# Editing a nanobody against TsaE

The target is the tRNA threonylcarbamoyladenosine biosynthesis protein TsaE from Bacteroidota.

Target sequence: MDYSIEYDLDDIGELASTLVQKADSKVLLFYGEMGVGKTTLIKSMVKSMGGHVSATSPTFSLVNEYPVKDDLVYHFDFYRINDPLEALDIGFEDYLGSGHWIFIEWPDIIEVLLPDEVVKIFLNQGKNRSRALDLELVNSN

Starting nanobody, numbered sequentially: EVQLVESGGGLVQAGESLRLSCAASGSLSGISFVGWYRQPPGKQREGVAAIIGGRIRIYAESVKGRFAISKANAKNTVYLQMNSLRPEDTAVYYCKVYINEVDYWGQGTQVTVSS

Co-folded model of the target and the binder:
Amino acid sequence: MDYSIEYDLDDIGELASTLVQKADSKVLLFYGEMGVGKTTLIKSMVKSMGGHVSATSPTFSLVNEYPVKDDLVYHFDFYRINDPLEALDIGFEDYLGSGHWIFIEWPDIIEVLLPDEVVKIFLNQGKNRSRALDLELVNSN
Amino acid sequence: EVQLVESGGGLVQAGESLRLSCAASGSLSGISFVGWYRQPPGKQREGVAAIIGGRIRIYAESVKGRFAISKANAKNTVYLQMNSLRPEDTAVYYCKVYINEVDYWGQGTQVTVSS
């Protein structure tokens, strides 16, 4: 079940809420070029889930933890790694097994470690304030 | 309470275009969802395109780049521009709006695309 979504940056809060509602897996992969808005969208999604994103909270360089209503979001950024073993070294498999939300930027290098049932979000480079993304949901059976 | 009337369907050849209209008979002020759905022969109804929050547009991947949803608020009308039509686009097309936690559906308009 694949969708294409067109939005304006002023509507990112409504988009974020929509993506959380549509997601049929708690493991979400965010694809797109540097500066396309992956992190901004993730923070808006955390906010829509009742969370607060603070720049002053201590985190590991590869993972951030955001408390949300009755749950957690683990936010991974794999931009700087070159080997999937670096993700395993920080216990990535334990995060995947936690039952909490897993949001992953730059997932290409660690795709071999991922479960089959994931949501994929492909952000496209936009012009001015217009943006588009492609959404790949897990097929419902 | 709200009535929706679809129009603009018909028989066309593959590669041609159609524009569907959905006129609402009641007030649509402040609606946050309008959408087009279709039911292909012998299949379940499926989502095609929607506008959420007035400006967010969602498309099924199968129609991306070929279909465009739009809304004319002054006319209480929603449009679906369908370009590069294919035989698999053959279906009854339905308009839906969501107002005050209630879904309102039109009666549908037939689109038939011959090869």

Every structure and every effect on binding described here is a computed prediction rather than a measurement.

## I52->V and Y59->R

In the binder's CDR2, I52 grazes target E14 and T18, while Y59 makes a backbone hydrogen bond with target S4 and rests against E6. Should we expect I52->V with Y59->R to boost binding?

Result: No, expect a decline, so the starting design remains the running best. The mutant has no reliable pose. Losing the aromatic ring may matter, but either edit could be responsible.

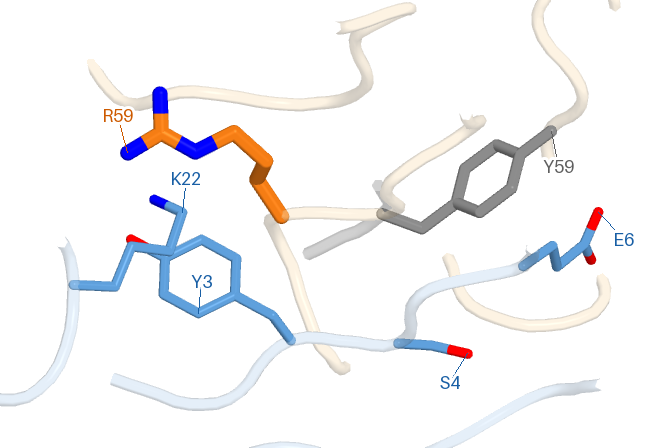
Y59->R overlaid on the earlier pose, with the old side chain gray, the new one orange, and target Y3, S4, E6 and K22 blue. These views use one predicted model apiece and draw its polar contacts as dashes; the discussion ignores those that don't recur across predictions.

## G53->R and Y59->N

Binder G53 brushes target E14, and binder Y59 pairs with target S4. Would a mutant with G53->R and Y59->N be preferred over the running best?

Result: No, the running best is predicted to bind better. No convincing complex emerges. Arginine may crowd a spot suited to glycine, or asparagine may replace the ring poorly.

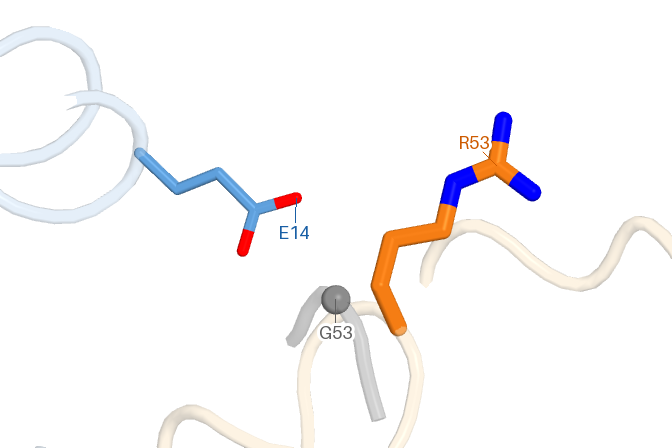
G53->R overlaid on the earlier pose, beside target E14.

## S32->K and I58->V

Binder S32, in CDR1, has no steady contact, while I58, in CDR2, lies against target strand residues Y3 and I5. S32->K with I58->V: keep or toss?

Result: Keep; predicted binding improves. Binder K32 finds no steady partner, and V58 retains both contacts. A smaller hydrophobic side chain seems sufficient here, though the contacts do not explain the gain.

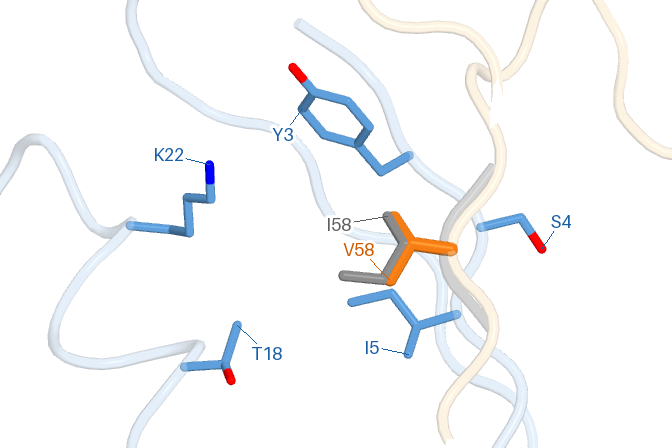
I58->V with target Y3, I5, T18 and K22.

## Y98->E and I99->L

Neither Y98 nor I99, in the binder's CDR3, touches the target consistently. Should Y98->E with I99->L be considered a gain-of-binding mutant?

Result: Yes, it gains binding in the prediction, and both edits carry forward. The new residues also lack steady contacts, leaving the cause unclear.

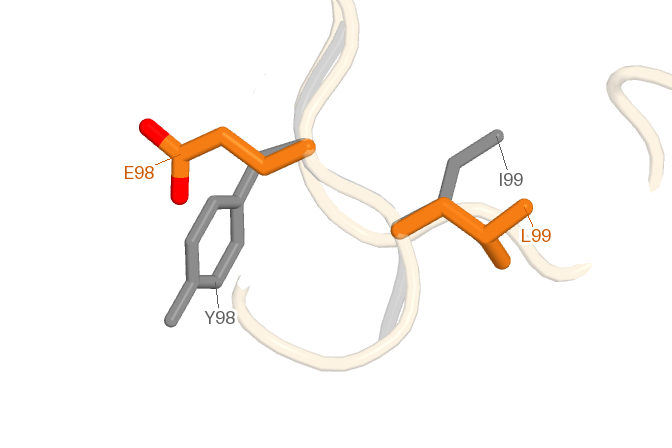
Y98->E and I99->L, with no target residue close enough to draw.

## F33->L and R57->L

Binder F33, in CDR1, has no steady partner. Binder R57, in CDR2, holds target E6 through a backbone hydrogen bond and a salt bridge. Should we expect F33->L with R57->L to boost binding?

Result: Yes, a boost is predicted, and this becomes the running best. L57 keeps the backbone bond without the salt bridge, suggesting that the charge pair is dispensable. In the binder's framework, A60 now meets target Y3, and K64 trades its salt bridge with target D134 for a hydrogen bond to S4.

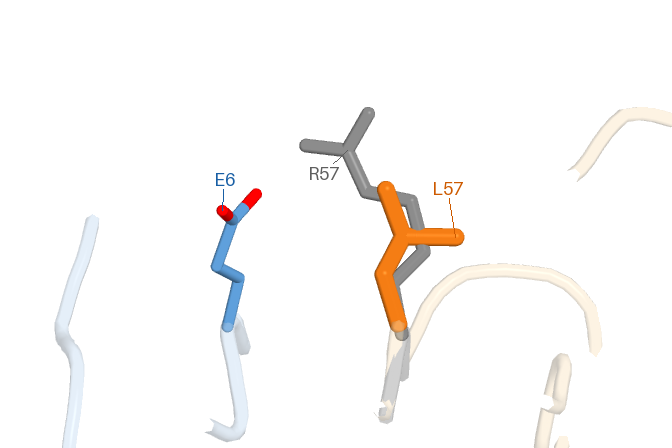
R57->L beside target E6.

## I52->F and R55->E

Binder I52 now sits against target helix residues E14 and T18, and R55, also in CDR2, forms a salt bridge with target loop residue D11. Would I52->F with R55->E be preferred over the running best?

Result: No, the running best is predicted to bind far better. The mutant cannot be placed reliably. Glutamate probably repels D11, and phenylalanine may be too bulky against the helix.

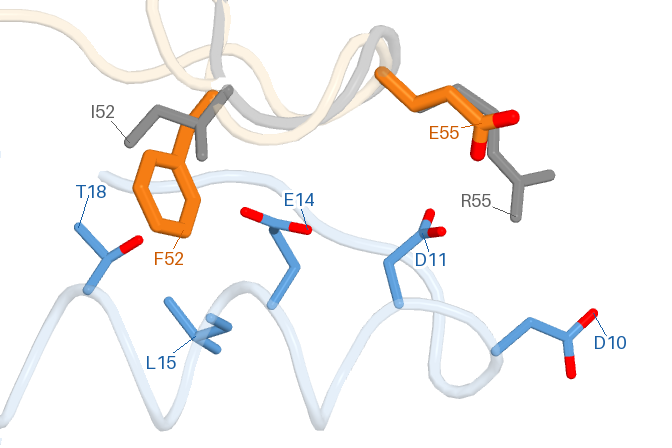
I52->F and R55->E overlaid on the earlier pose, near target D11, E14 and T18.

## R55->H and V58->M

Binder R55 pairs its charge with target D11, and binder V58 covers target Y3 and I5. R55->H with V58->M: keep or toss?

Result: Either. Predicted binding is about the same, and the running best stays. H55 touches D11 without a salt bridge, while the longer M58 keeps its neighbours and reaches target K22. Both edits may be harmless, or their effects may cancel.

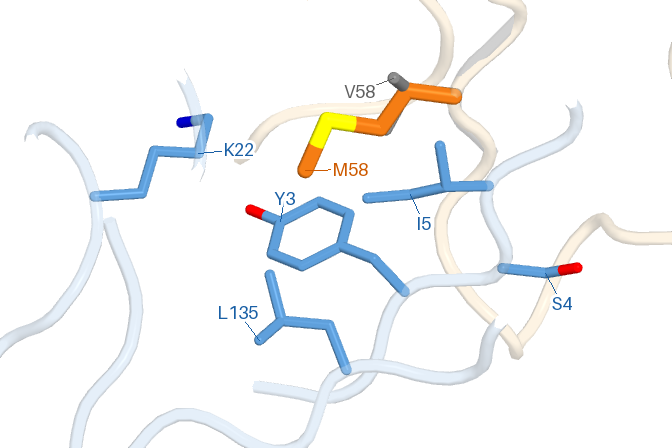
V58->M among target Y3, I5, K22 and L135.

## G53->S and R55->L

Binder G53 lies just within reach of target E14, and binder R55 engages target D11. Does G53->S with R55->L count as a gain-of-binding mutant?

Result: No, it loses much of its predicted binding and is dropped. No dependable pose appears. Leucine offers aspartate no polar partner, and even serine may disturb a backbone shape that favors glycine.

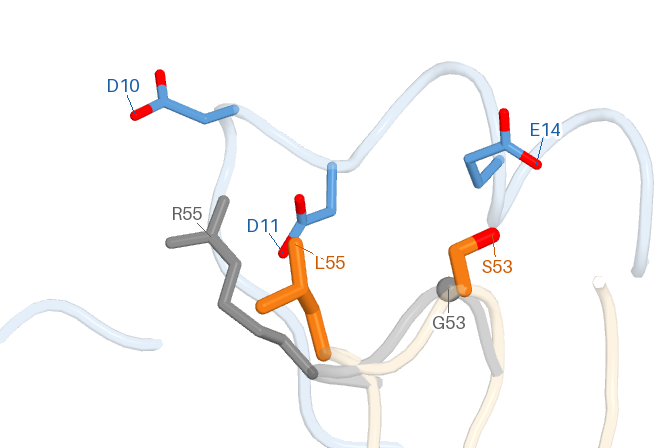
R55->L and G53->S with target D10, D11 and E14.

## G53->R and V58->L

Binder G53 skims target E14, while binder V58 nestles against target Y3 and I5. Should we expect G53->R with V58->L to boost binding?

Result: No, expect a steep decline; neither edit is kept. R53 still only skims E14, and L58 adds target K22 to its contacts. Binder K64 regains its salt bridge with target D134, but binder A60 loses target Y3. Both mutants carrying G53->R have declined, which casts suspicion on that edit without isolating it.

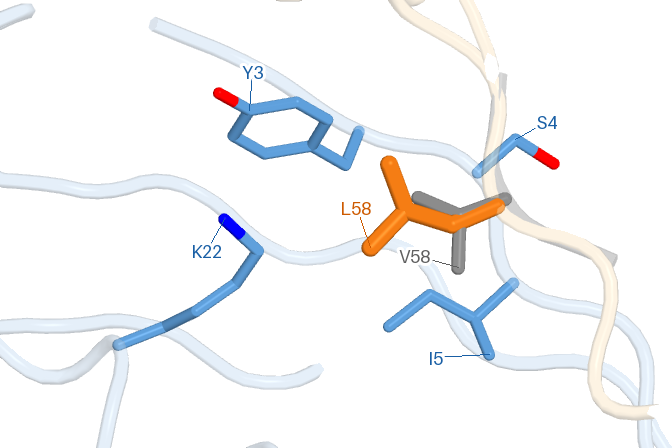
V58->L with target Y3, S4, I5 and K22.

## L57->G and Y59->D

Binder L57 and Y59 bond backbone to backbone with target E6 and S4, respectively. Would L57->G with Y59->D be preferred for engaging the target?

Result: No, the running best is far ahead in predicted binding. The mutant finds no credible pose. Glycine and aspartate are both poor strand formers, so they may undermine the backbone pairing.

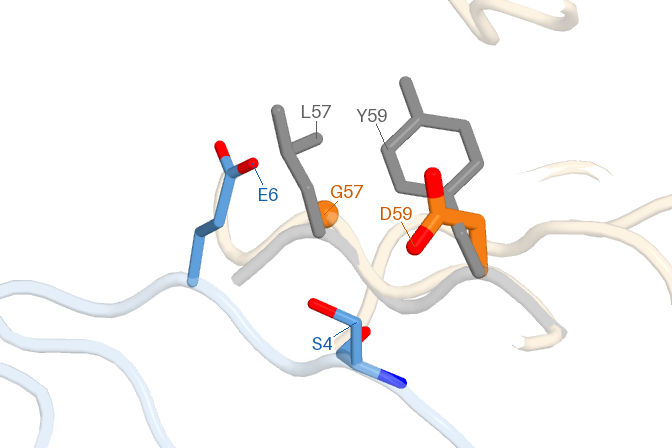
Y59->D and L57->G overlaid on the earlier pose, beside target S4 and E6.

## L57->Y and Y59->S

The same binder residues, L57 and Y59, run alongside the target strand at E6 and S4. L57->Y with Y59->S: keep or toss?

Result: Toss; predicted binding worsens sharply, with no trustworthy pose. Every mutant so far that removes the ring at binder position 59 has declined, suggesting that this side chain matters even though the hydrogen bond uses the backbone.

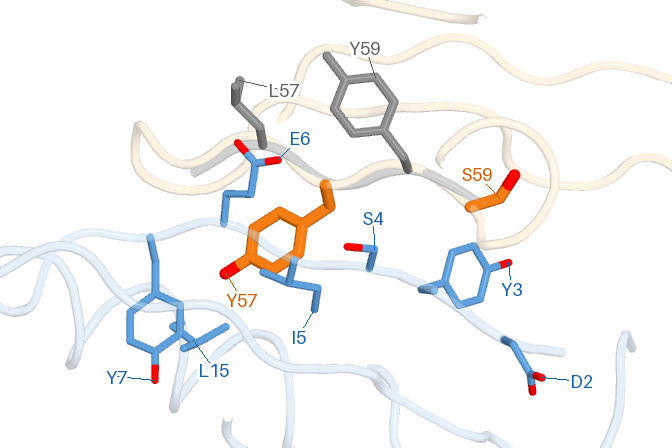
L57->Y and Y59->S overlaid on the earlier pose, along target D2 through Y7.

## R55->N and L57->W

Binder R55 forms its salt bridge with target D11, and binder L57 its backbone bond with target E6. Should R55->N with L57->W be considered a gain-of-binding mutant?

Result: No, the predicted effect is about neutral, and the running best stays. N55 lightly touches target E6, Y7, D8 and D11, W57 keeps the backbone bond, and binder G47 gains a backbone hydrogen bond to target Y3. Position 57 apparently has room for bulk, and a polar residue may partly stand in for R55.

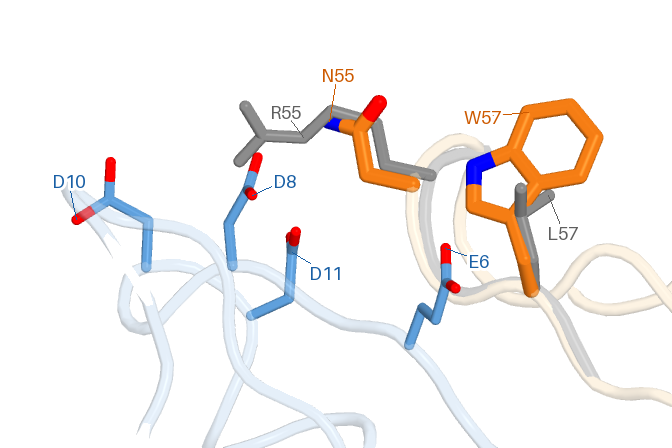
R55->N and L57->W with target E6, D8, D10 and D11.

## R55->F and I56->R

Binder R55 meets target D11, and its neighbour I56 tucks among target Y7, D11, E14 and L15. Should we expect R55->F with I56->R to boost binding?

Result: No, expect a large decline; both edits are discarded. The pose is unresolved. Despite the nearby acids, arginine probably suits the hydrophobic surface of Y7 and L15 poorly, and phenylalanine cannot replace the salt bridge.

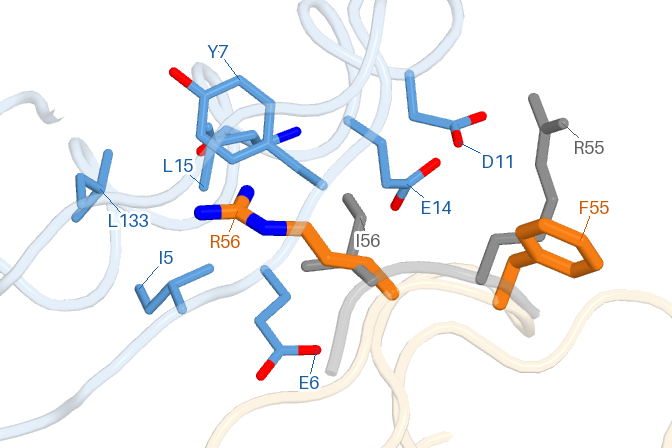
I56->R and R55->F overlaid on the earlier pose, among target Y7, D11, E14 and L15.

## R55->Y and L57->N

Binder R55 and L57 link CDR2 to target D11 and E6. Would R55->Y with L57->N be preferred over the running best?

Result: No, the running best is expected to bind far better. The mutant has no clear placement. A large neutral ring may fit poorly beside D11, and asparagine may weaken the binder's strand.

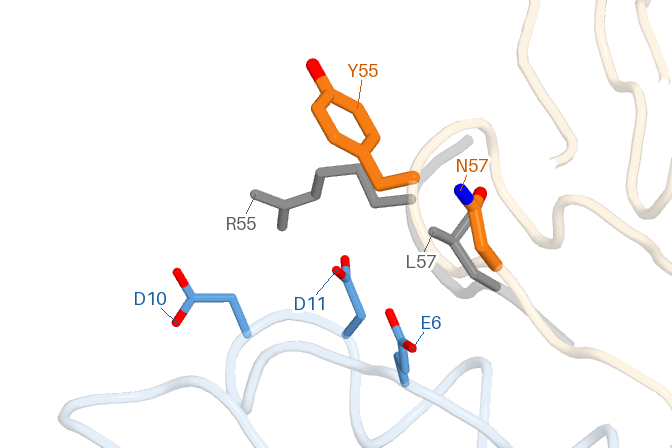
R55->Y and L57->N overlaid on the earlier pose, near target E6, D10 and D11.

## G54->D and L57->K

Binder G54, in CDR2, has no steady contact, while L57 pairs with the backbone of target E6. G54->D with L57->K: keep or toss?

Result: Keep; modelled binding improves. D54 has no steady partner, K57 preserves the backbone bond, and binder K32 gains a hydrogen bond to target S17. Lysine may complement the acidic E6, but no salt bridge appears, and neither edit can be credited alone.

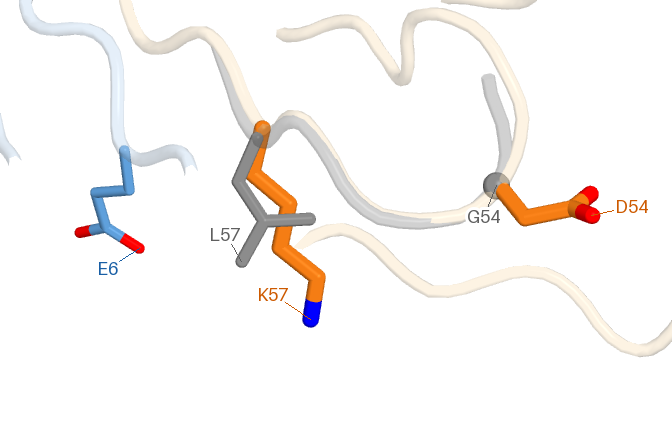
L57->K and G54->D with target E6.

## L33->F and V58->T

Binder L33 grazes target helix residue K22, and binder V58 rests on target Y3 and I5. Is L33->F with V58->T a gain-of-binding mutant?

Result: No, predicted binding falls steeply, and the mutant is set aside. F33 settles against K22, but T58 retains only I5. Binder K32 and A60 also lose target S17 and Y3, respectively. Threonine resembles valine in shape, so its hydroxyl is a plausible liability on this hydrophobic patch.

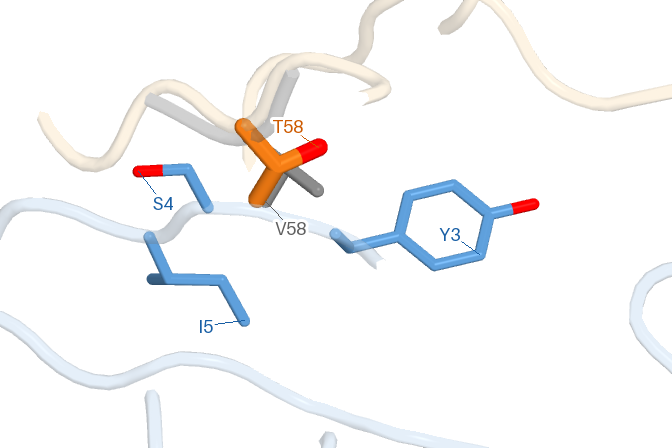
V58->T beside target Y3, S4 and I5.

## L33->F and Y59->H

Binder L33 makes only glancing contact with target K22, and binder Y59 bonds to the backbone of target S4. Should we expect L33->F with Y59->H to boost binding?

Result: Yes, a boost is predicted, and both edits are kept. F33 leans on K22, and H59 retains the backbone bond, perhaps helped by keeping an aromatic ring. Binder I52 gains contact with target E14, and binder E98 a hydrogen bond to target Q21. Since the previous mutant shares L33->F, V58->T is the likelier cause of that decline.

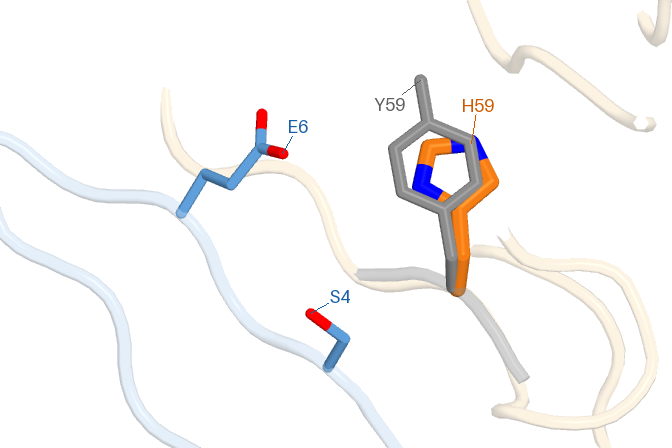
Y59->H beside target S4 and E6.

## G53->N and H59->Y

Binder G53 brushes target E14, and binder H59 pairs with target S4. Would G53->N with H59->Y be preferred over the running best?

Result: No, the running best is predicted to bind far better. The mutant has no reliable pose. Earlier designs accommodate Y59, so the loss of glycine is the stronger suspect.

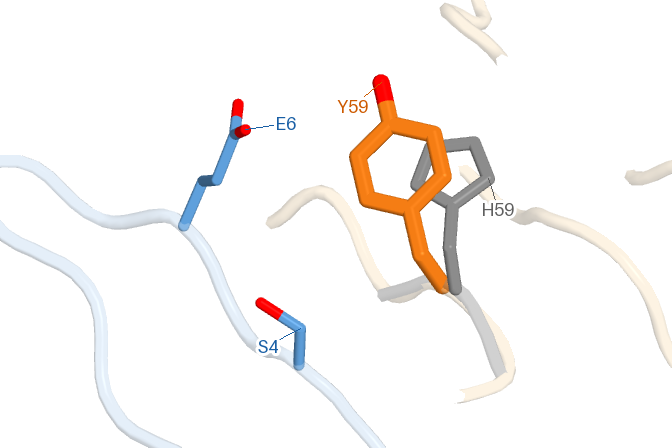
H59->Y beside target S4 and E6.

## What TsaE wants from a binder

The overall best design carries S32->K, G54->D, R57->K, I58->V, Y59->H, Y98->E and I99->L. It is predicted to bind far better than the start, with a confidently modelled interface.

Final sequence: EVQLVESGGGLVQAGESLRLSCAASGSLSGIKFVGWYRQPPGKQREGVAAIIGDRIKVHAESVKGRFAISKANAKNTVYLQMNSLRPEDTAVYYCKVELNEVDYWGQGTQVTVSS

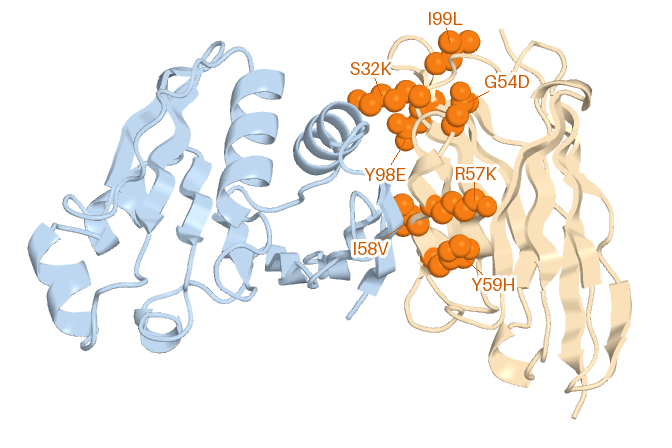
The final complex, with the target pale blue, the binder pale orange, and side chains that differ from the start as orange spheres.

The predictions favor a binder that pairs with the target's strand, with the backbones of binder K57, H59 and E61 bonding to target E6, S4 and D2. Binder A60 and K64 support this pairing at target Y3 and S4. Binder position 57 accepts arginine, leucine, tryptophan or lysine, whereas 59 does well only with tyrosine or histidine among the residues tried.

They also favor hydrophobic side chains at binder I52, against target E14 and T18; at binder I56, beside target Y7 and L15; and at binder V58, over target Y3 and I5. Target D11 suits arginine at binder position 55, with histidine and asparagine apparently tolerated. Along the target helix, binder K32 bonds to target S17, binder F33 rests on target K22, and binder E98 bonds to target Q21 and forms a salt bridge with K22.

Because the edits come in pairs, individual blame remains an inference. Still, the predictions argue against replacing binder G53, enlarging I52, putting an acidic or large hydrophobic residue at 55, adding charge at 56 or polarity at 58, and removing the ring at 59.